The binder covers a face of Rv3118, an uncharacterized protein from Mycobacterium tuberculosis, that is built mostly of β-strands and mixes exposed hydrophobic side chains with charged ones. The binder is a 117-residue nanobody, numbered sequentially along its chain rather than by an antibody scheme. None of these designs has been made or assayed: all structures and outcomes are computed.

Target sequence: MCSGPKQGLTLPASVDLEKETVITGRVVDGDGQAVGGAFVRLLDSSDEFTAEVVASATGDFRFFAAPGSWTLRALSAAGNGDAVVQPSGAGIHEVDVKIT

Starting nanobody: QVQLVESGGGLVQAGGSLRLSCAASGISISDYAMAWYRQDPGKQRALVARISKKGKTYYDDSVKGRFTISRDNAKNTVHLQMNSLKPEDTAVYYCNADSEKLRKFYWGQGTQVTVSS

Co-folded model of the target and the binder:
């Protein structure tokens, strides 16, 4: 089961990376500049809504999700974008979402 | 033109209830996922509750068990039943229609909810 907690820049000390699957990354524009405040959606393998967070001022986002195939969708006034991430197990899985 | 109009906000004591309504025009909400977002002073809007076209619901953990989103496609309205309100629920609440395939939102103008201790 997935959740989308309010975004911070770092993982809480209580997160157990041996058990938890963490999807993290940044929302960036076409020039590679961070895009703050975008809505970032987690969509499951059927393209169905699972969770949504607001990226930090520096574009950072984080989800806790089961291993599997996920799509991250960034939605902002500056543009939109998708990225696929396929965590195979516990740990940090980093993926940036480029908006255009 | 798409228009979403919220109503039902106001002042309520902690522990009380409010029911927000969102009337849509210019679209049929049967084609959209509908949602409520809220905005605390100085922060970005954040998702509170969402209901898909098929009726599947999502709630932010902070409101789960206290808030209920529902849709009435025949009346073209969406509601948020807010029970057991806390001062932390004080915010402007916005109705949102999500086109999904077009990857854009439509927004209402917002309704103020103020929860006093």
């Amino acid at each position: 089961m997935c959740s989308g907690p309010k975004q911070g820049l770092t993982l809480p000390a209580s997160v157990d990376l041996e058990k938890e699957t963490v999807i993290t990354g940044r929302v960036v524009d076409g020039d590679g500049q961070a895009v703050g405040g975008a809505f970032v959606r987690l969509l499951d393998s059927s393209d169905e809504f699972t969770a949504e967070v607001v990226a930090s001022a520096t574009g950072d986002f984080r989800f806790f999700a089961a291993p599997g195939s996920w799509t991250l969708r960034a939605l902002s006034a500056a543009g939109n974008g998708d990225a696929v991430v396929q965590p195979s197990g516990a740990g940090i899985h980093e993926v940036d979402v480029k908006i255009t | 033109q798409v228009q979403l109009v919220e109503s039902g906000g106001g002042l309520v004591q902690a522990g009380g209830s409010l029911r927000l309504s969102c009337a849509a025009s210019g679209i049929s909400i049967s084609d959209y996922a509908m949602a409520w977002y809220r905005q605390d002073p100085g922060k970005q809007r954040a998702l509170v509750a969402r209901i898909s076209k098929k009726g599947k619901t999502y709630y932010d953990d902070s409101v789960k068990g206290r808030f209920t989103i529902s849709r009435d496609n025949a009346k073209n309205t969406v509601h948020l039943q807010m029970n057991s309100l806390k001062p932390e629920d004080t915010a402007v609440y916005y109705c949102n229609a999500d086109s999904e395939k077009l990857r854009k939102f439509y927004w209402g103008q917002g309704t103020q909810v103020t929860v006093s201790s």

At the start, the nanobody's framework and CDR2 lie over target Phe39, Phe49 and Glu52, while CDR3 reaches target Arg41, Arg73, Leu75, Asn80 and Asp82. Each candidate makes substitutions in the template, the best design so far, and is compared with it.

## Candidate 1

Tyr58→Phe/Phe105→His is predicted to destabilize the complex. In CDR2, Phe58 keeps the tyrosine's contacts with target Phe49, Thr50 and Ala51. In CDR3, Phe105 rests against target Phe39, Arg41 and Leu75, whereas the more polar histidine reaches only Leu75. That loss is a plausible cause, though the substitutions are not separated.

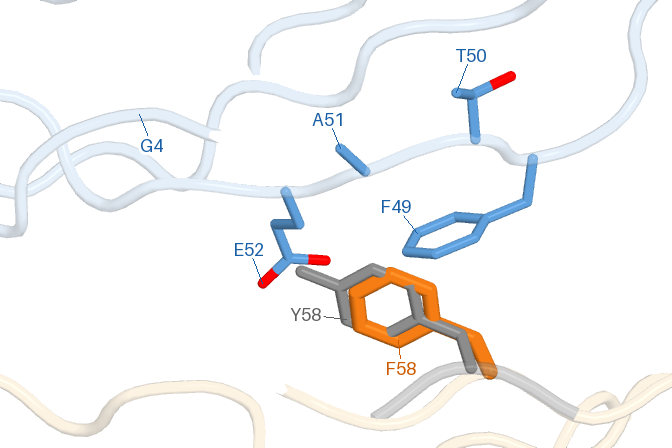
Tyr58→Phe near target Phe49, Thr50 and Ala51, with the old side chain in gray, the new one in orange and target residues in blue. Here and below, any dashes link polar atoms that lie close in one sampled model; a bond that most other predictions lack is treated as absent in the text.

## Candidate 2

Tyr58→Trp/Phe105→Tyr also destabilizes the modelled complex. The bulkier Trp58 holds on to target Phe49 but loses Thr50 and Ala51. Tyr105 keeps target Leu75 and gives up Phe39 and Arg41. Either change could be responsible.

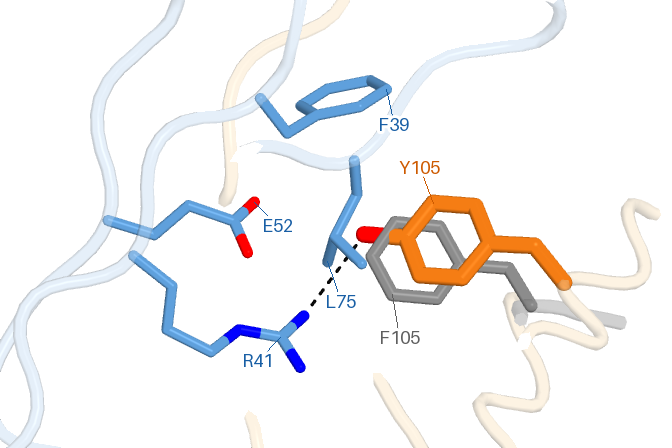
Phe105→Tyr beside target Phe39, Arg41, Glu52 and Leu75.

## Candidate 3

On its own, Phe105→Val is predicted to destabilize the complex. Valine makes no lasting contact with the target, probably because it is too short to reach the surface the ring covers. Framework Arg45 gains a contact with target Phe39, apparently without making up the loss.

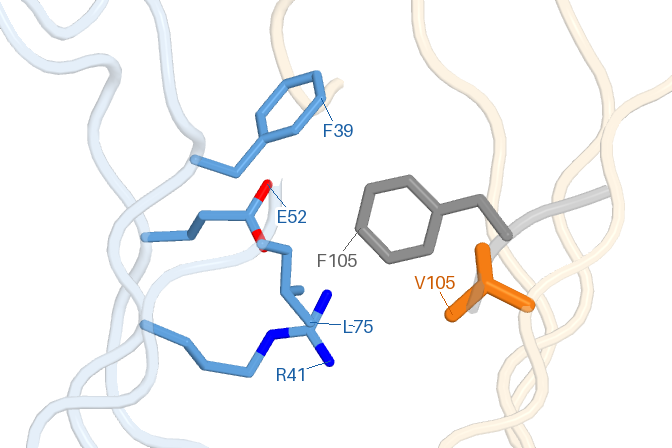
Phe105→Val with target Phe39, Arg41, Glu52 and Leu75.

## Candidate 4

With Tyr58→Leu/Arg103→Leu, the prediction is strong destabilization. The binder can no longer be placed reliably. In the template, CDR3's Arg103 lies along target Arg73, Leu75 and Asn80, makes a backbone hydrogen bond with Asn80 and forms a salt bridge with Asp82. Leucine cannot form that bridge, and the aromatic ring at 58 disappears in the same step, so the blame cannot be divided.

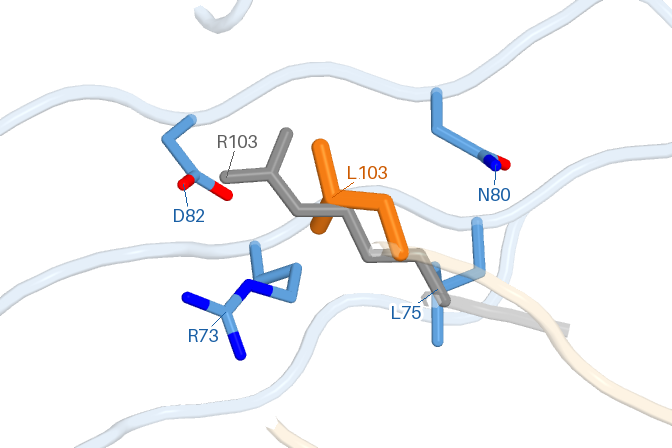
Arg103→Leu near target Arg73, Leu75, Asn80 and Asp82.

## Candidate 5

Arg50→Leu/Asp98→Pro is predicted to destabilize the complex severely, leaving the binding mode uncertain. CDR2's Arg50 touches target Phe49 but sits near the like-charged target Arg41, which forms a salt bridge with CDR3's Asp98. Any relief of repulsion may be outweighed by losing the bridge, by proline's constraint on the backbone or by losing Arg50 itself.

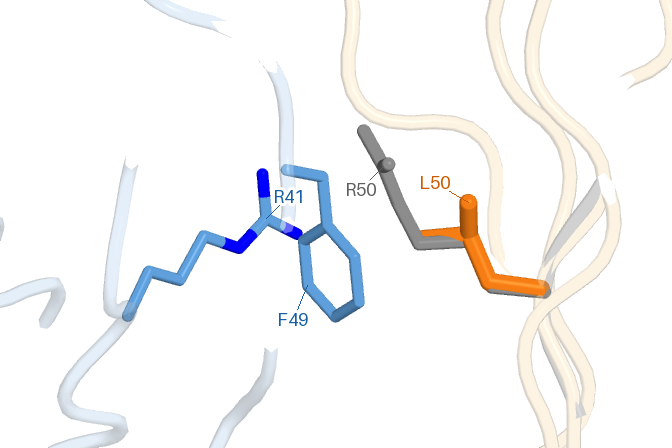
Arg50→Leu, superimposed on the template's pose, with target Arg41 and Phe49.

## Candidate 6

Tyr32→Asp greatly destabilizes the computed complex. No dependable placement emerges, although this CDR1 tyrosine has no persistent contact with the target. The contacts do not explain the result; the ring may support the nanobody's own loops.

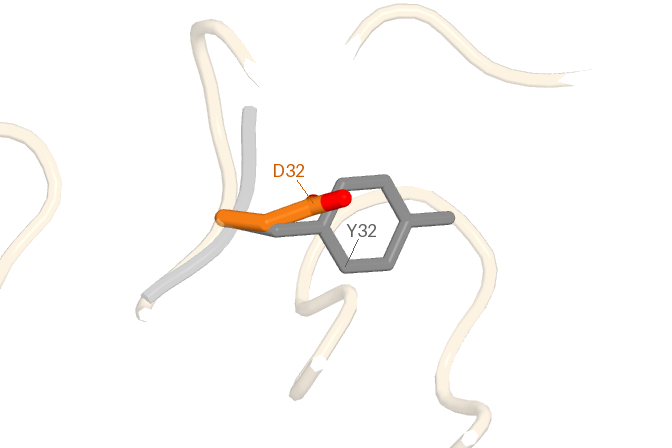
Tyr32→Asp, superimposed on the template's pose, with no target residue close enough to draw.

## Candidate 7

Phe105→Leu is predicted to stabilize the complex strongly, and this candidate becomes the template. Leucine keeps the contact with target Phe39 while dropping those with Arg41 and Leu75, so more contact is not the explanation. A flexible aliphatic side chain may fit against Phe39 more comfortably than a rigid ring, while reaching farther than valine.

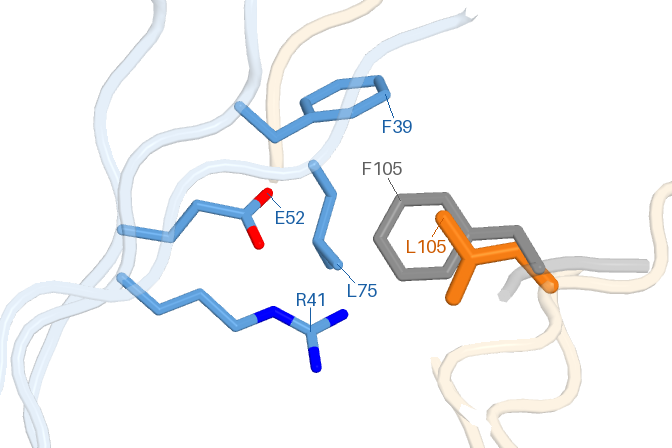
Phe105→Leu among target Phe39, Arg41, Glu52 and Leu75.

## Candidate 8

A large predicted destabilization follows Arg50→Trp/Arg103→Asp. The binder finds no well-defined position. Asp103 replaces the salt-bridge partner of target Asp82 with a like charge, while Trp50 brings a bulky ring to the spot beside target Phe49. Both are plausible liabilities.

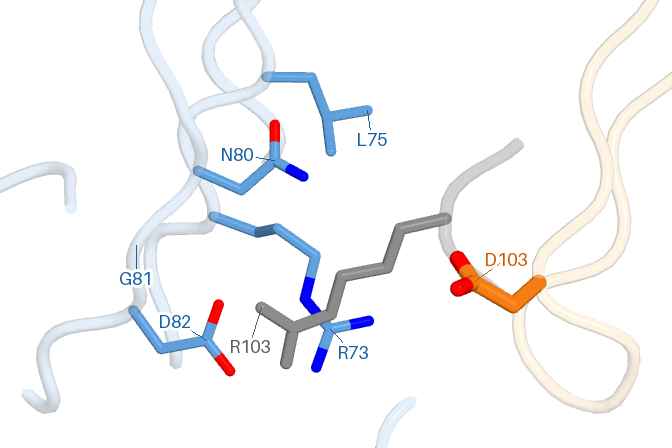
Arg103→Asp, superimposed on the template's pose, near target Arg73, Leu75, Asn80 and Asp82.

## Candidate 9

Asp98→Thr/Arg103→Val is likewise expected to destabilize the complex sharply, and its docking is unresolved. The pair removes the charges that bridge to target Arg41 and Asp82. Short, neutral side chains probably cannot replace those interactions, though their separate costs are unknown.

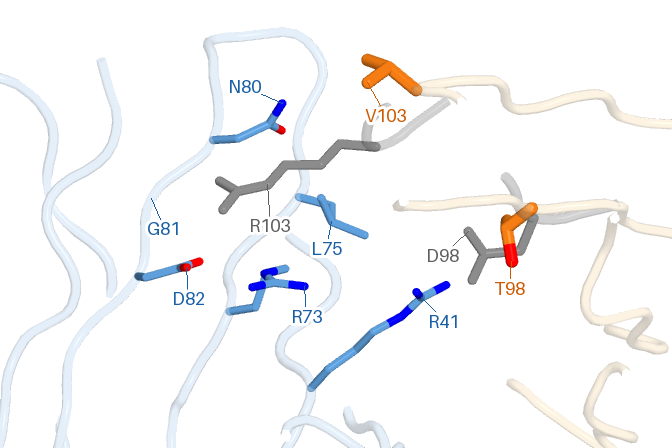
Asp98→Thr/Arg103→Val, superimposed on the template's pose, with target Arg41, Arg73, Leu75 and Asp82.

## Candidate 10

Ser30→Arg leaves the predicted stability essentially unchanged. Neither side chain at this CDR1 position engages the target consistently, which fits the neutral result. The template keeps serine.

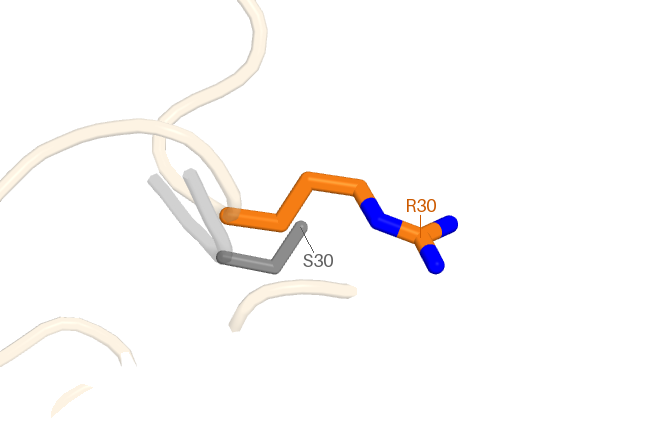
Ser30→Arg, with no target residue near enough to show.

## Candidate 11

Leu105→Ile is predicted to destabilize the complex greatly. Where leucine sits against target Phe39, its isomer yields no trustworthy arrangement of the two proteins. Isoleucine, like valine, branches next to the backbone, which suggests that shape matters here as well as hydrophobicity.

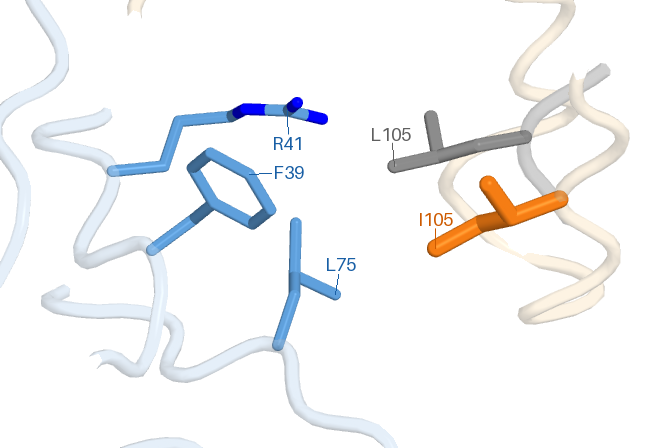
Leu105→Ile beside target Phe39, Arg41 and Leu75.

## Candidate 12

Ala33→Pro stabilizes the modelled complex and is carried into the template. Neither residue makes a sustained contact with the target, so the interface offers no direct explanation. Proline may stiffen CDR1 in a useful conformation.

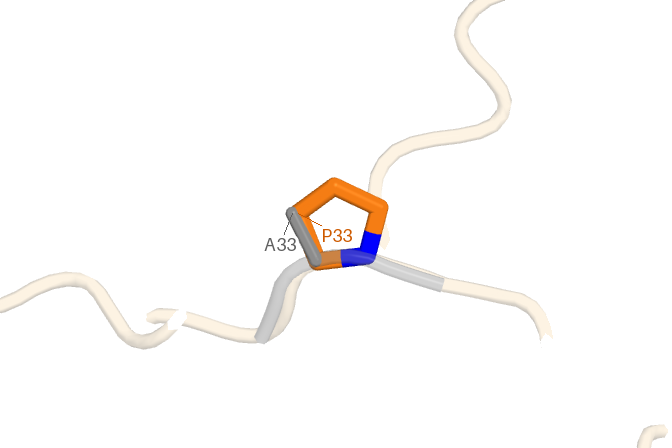
Ala33→Pro, with no target residue within drawing range.

## Candidate 13

Arg103→Tyr makes little difference to the predicted stability. In the current template, arginine bridges to target Asp82 but lies against the like-charged Arg73. Tyrosine hydrogen-bonds to both and also contacts target Leu75 and Asn80, while binder Arg45 meets target Phe39. These gains may roughly balance the lost salt bridge, and the template keeps arginine.

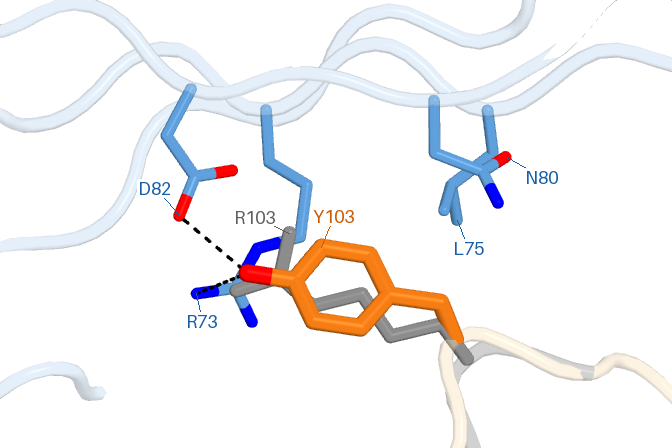
Arg103→Tyr with target Arg73, Leu75, Asn80 and Asp82.

## Candidate 14

Ser99→Asp/Arg103→Tyr is predicted to stabilize the complex, and both substitutions enter the template. Tyr103 and Arg45 make the same new contacts as in the previous candidate. Since tyrosine alone is neutral, the gain points to Asp99, at least in this pairing. Position 99 has no regular target contact before or after, so the effect may come through CDR3's conformation or overall charge.

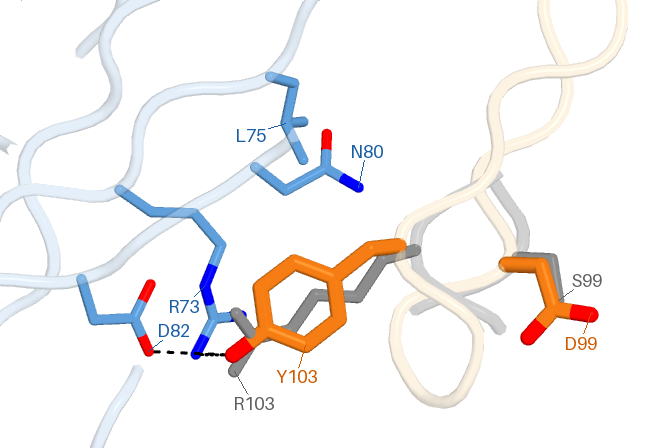
Ser99→Asp/Arg103→Tyr, with target Arg73, Leu75, Asn80 and Asp82.

## Candidate 15

For Glu100→Pro/Tyr103→Val, the computed effect is a large destabilization. Val103 still touches target Leu75 and Asn80 but loses the hydrogen bonds to Arg73 and Asp82. Binder Leu105, which reaches target Leu75 in this template, loses that contact. Position 100 stays clear of the target, but proline could distort CDR3, so valine may not be the sole cause.

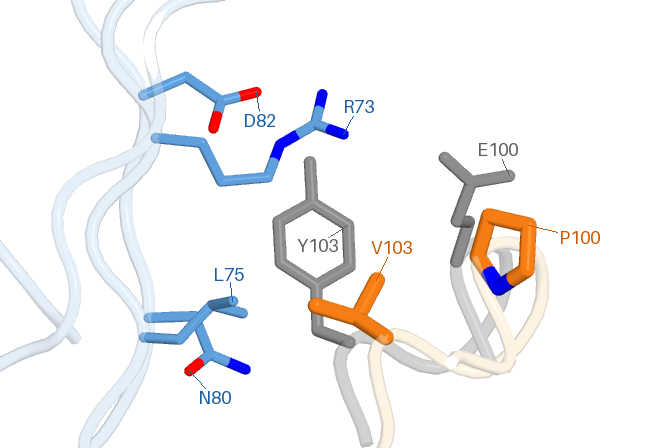
Glu100→Pro/Tyr103→Val, with target Arg73, Leu75, Asn80 and Asp82.

## Candidate 16

Arg50→Gly is predicted to destabilize the complex severely, with no reliable binding geometry. Glycine removes the like charge near target Arg41, but also the side chain that lies against target Phe49. This single substitution suggests that the arginine's packing, or its support of CDR2, outweighs any repulsion.

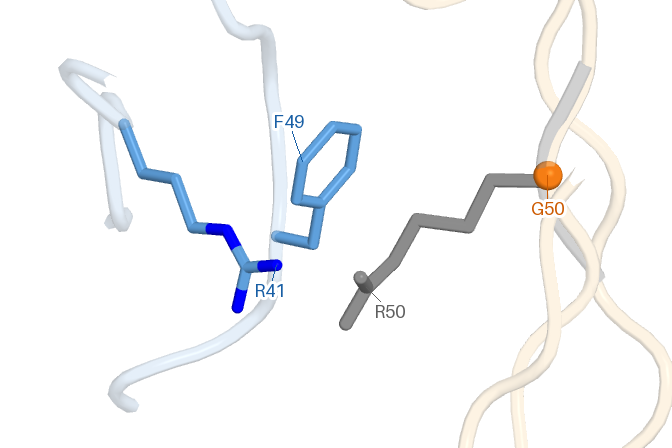
Arg50→Gly, superimposed on the template's pose, near target Arg41 and Phe49.

## The resulting design

The best design is candidate 14, which carries Ala33→Pro/Ser99→Asp/Arg103→Tyr/Phe105→Leu. It is predicted to form a much more stable complex than the starting nanobody, and its interface is modelled with confidence.

Final nanobody: QVQLVESGGGLVQAGGSLRLSCAASGISISDYPMAWYRQDPGKQRALVARISKKGKTYYDDSVKGRFTISRDNAKNTVHLQMNSLKPEDTAVYYCNADDEKLYKLYWGQGTQVTVSS

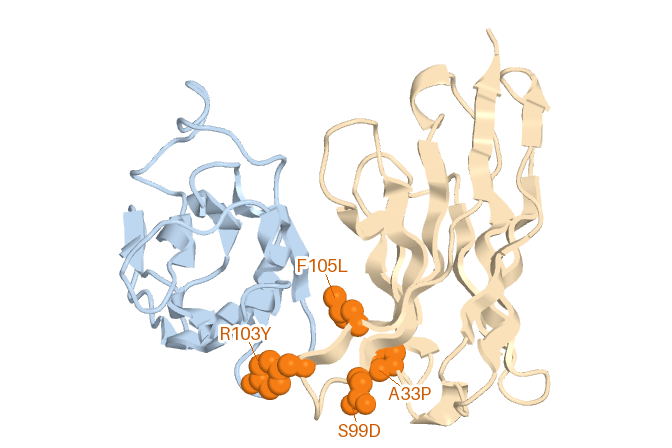
The whole final complex, with the target in pale blue, the binder in pale orange and the side chains that differ from the start as orange spheres.

## What the predictions favor

The predictions favor a binder that surrounds target Phe39, here with Tyr37, Gln44, Arg45, Leu105 and Trp107. Leucine is the preferred residue at 105, where the β-branched valine and isoleucine fare poorly. Binder Leu47, Arg50 and Tyr58 cover target Phe49, and Tyr37 hydrogen-bonds to target Glu52. Arg50 is worth keeping despite the nearby positive charge. So are Tyr58 and Asp98, the salt-bridge partner of target Arg41, although these are only ever replaced alongside other substitutions.

Position 103 appears to need a long side chain that can make a polar interaction with target Asp82. Arginine and tyrosine both serve, with tyrosine also hydrogen-bonding to target Arg73. Every paired substitution that puts leucine, valine or aspartate there is predicted to be strongly destabilizing.

Away from the contact surface, the predictions favor Pro33 and, alongside Tyr103, Asp99. They argue against replacing Tyr32 with aspartate, so a residue that does not touch the target is not necessarily free to change.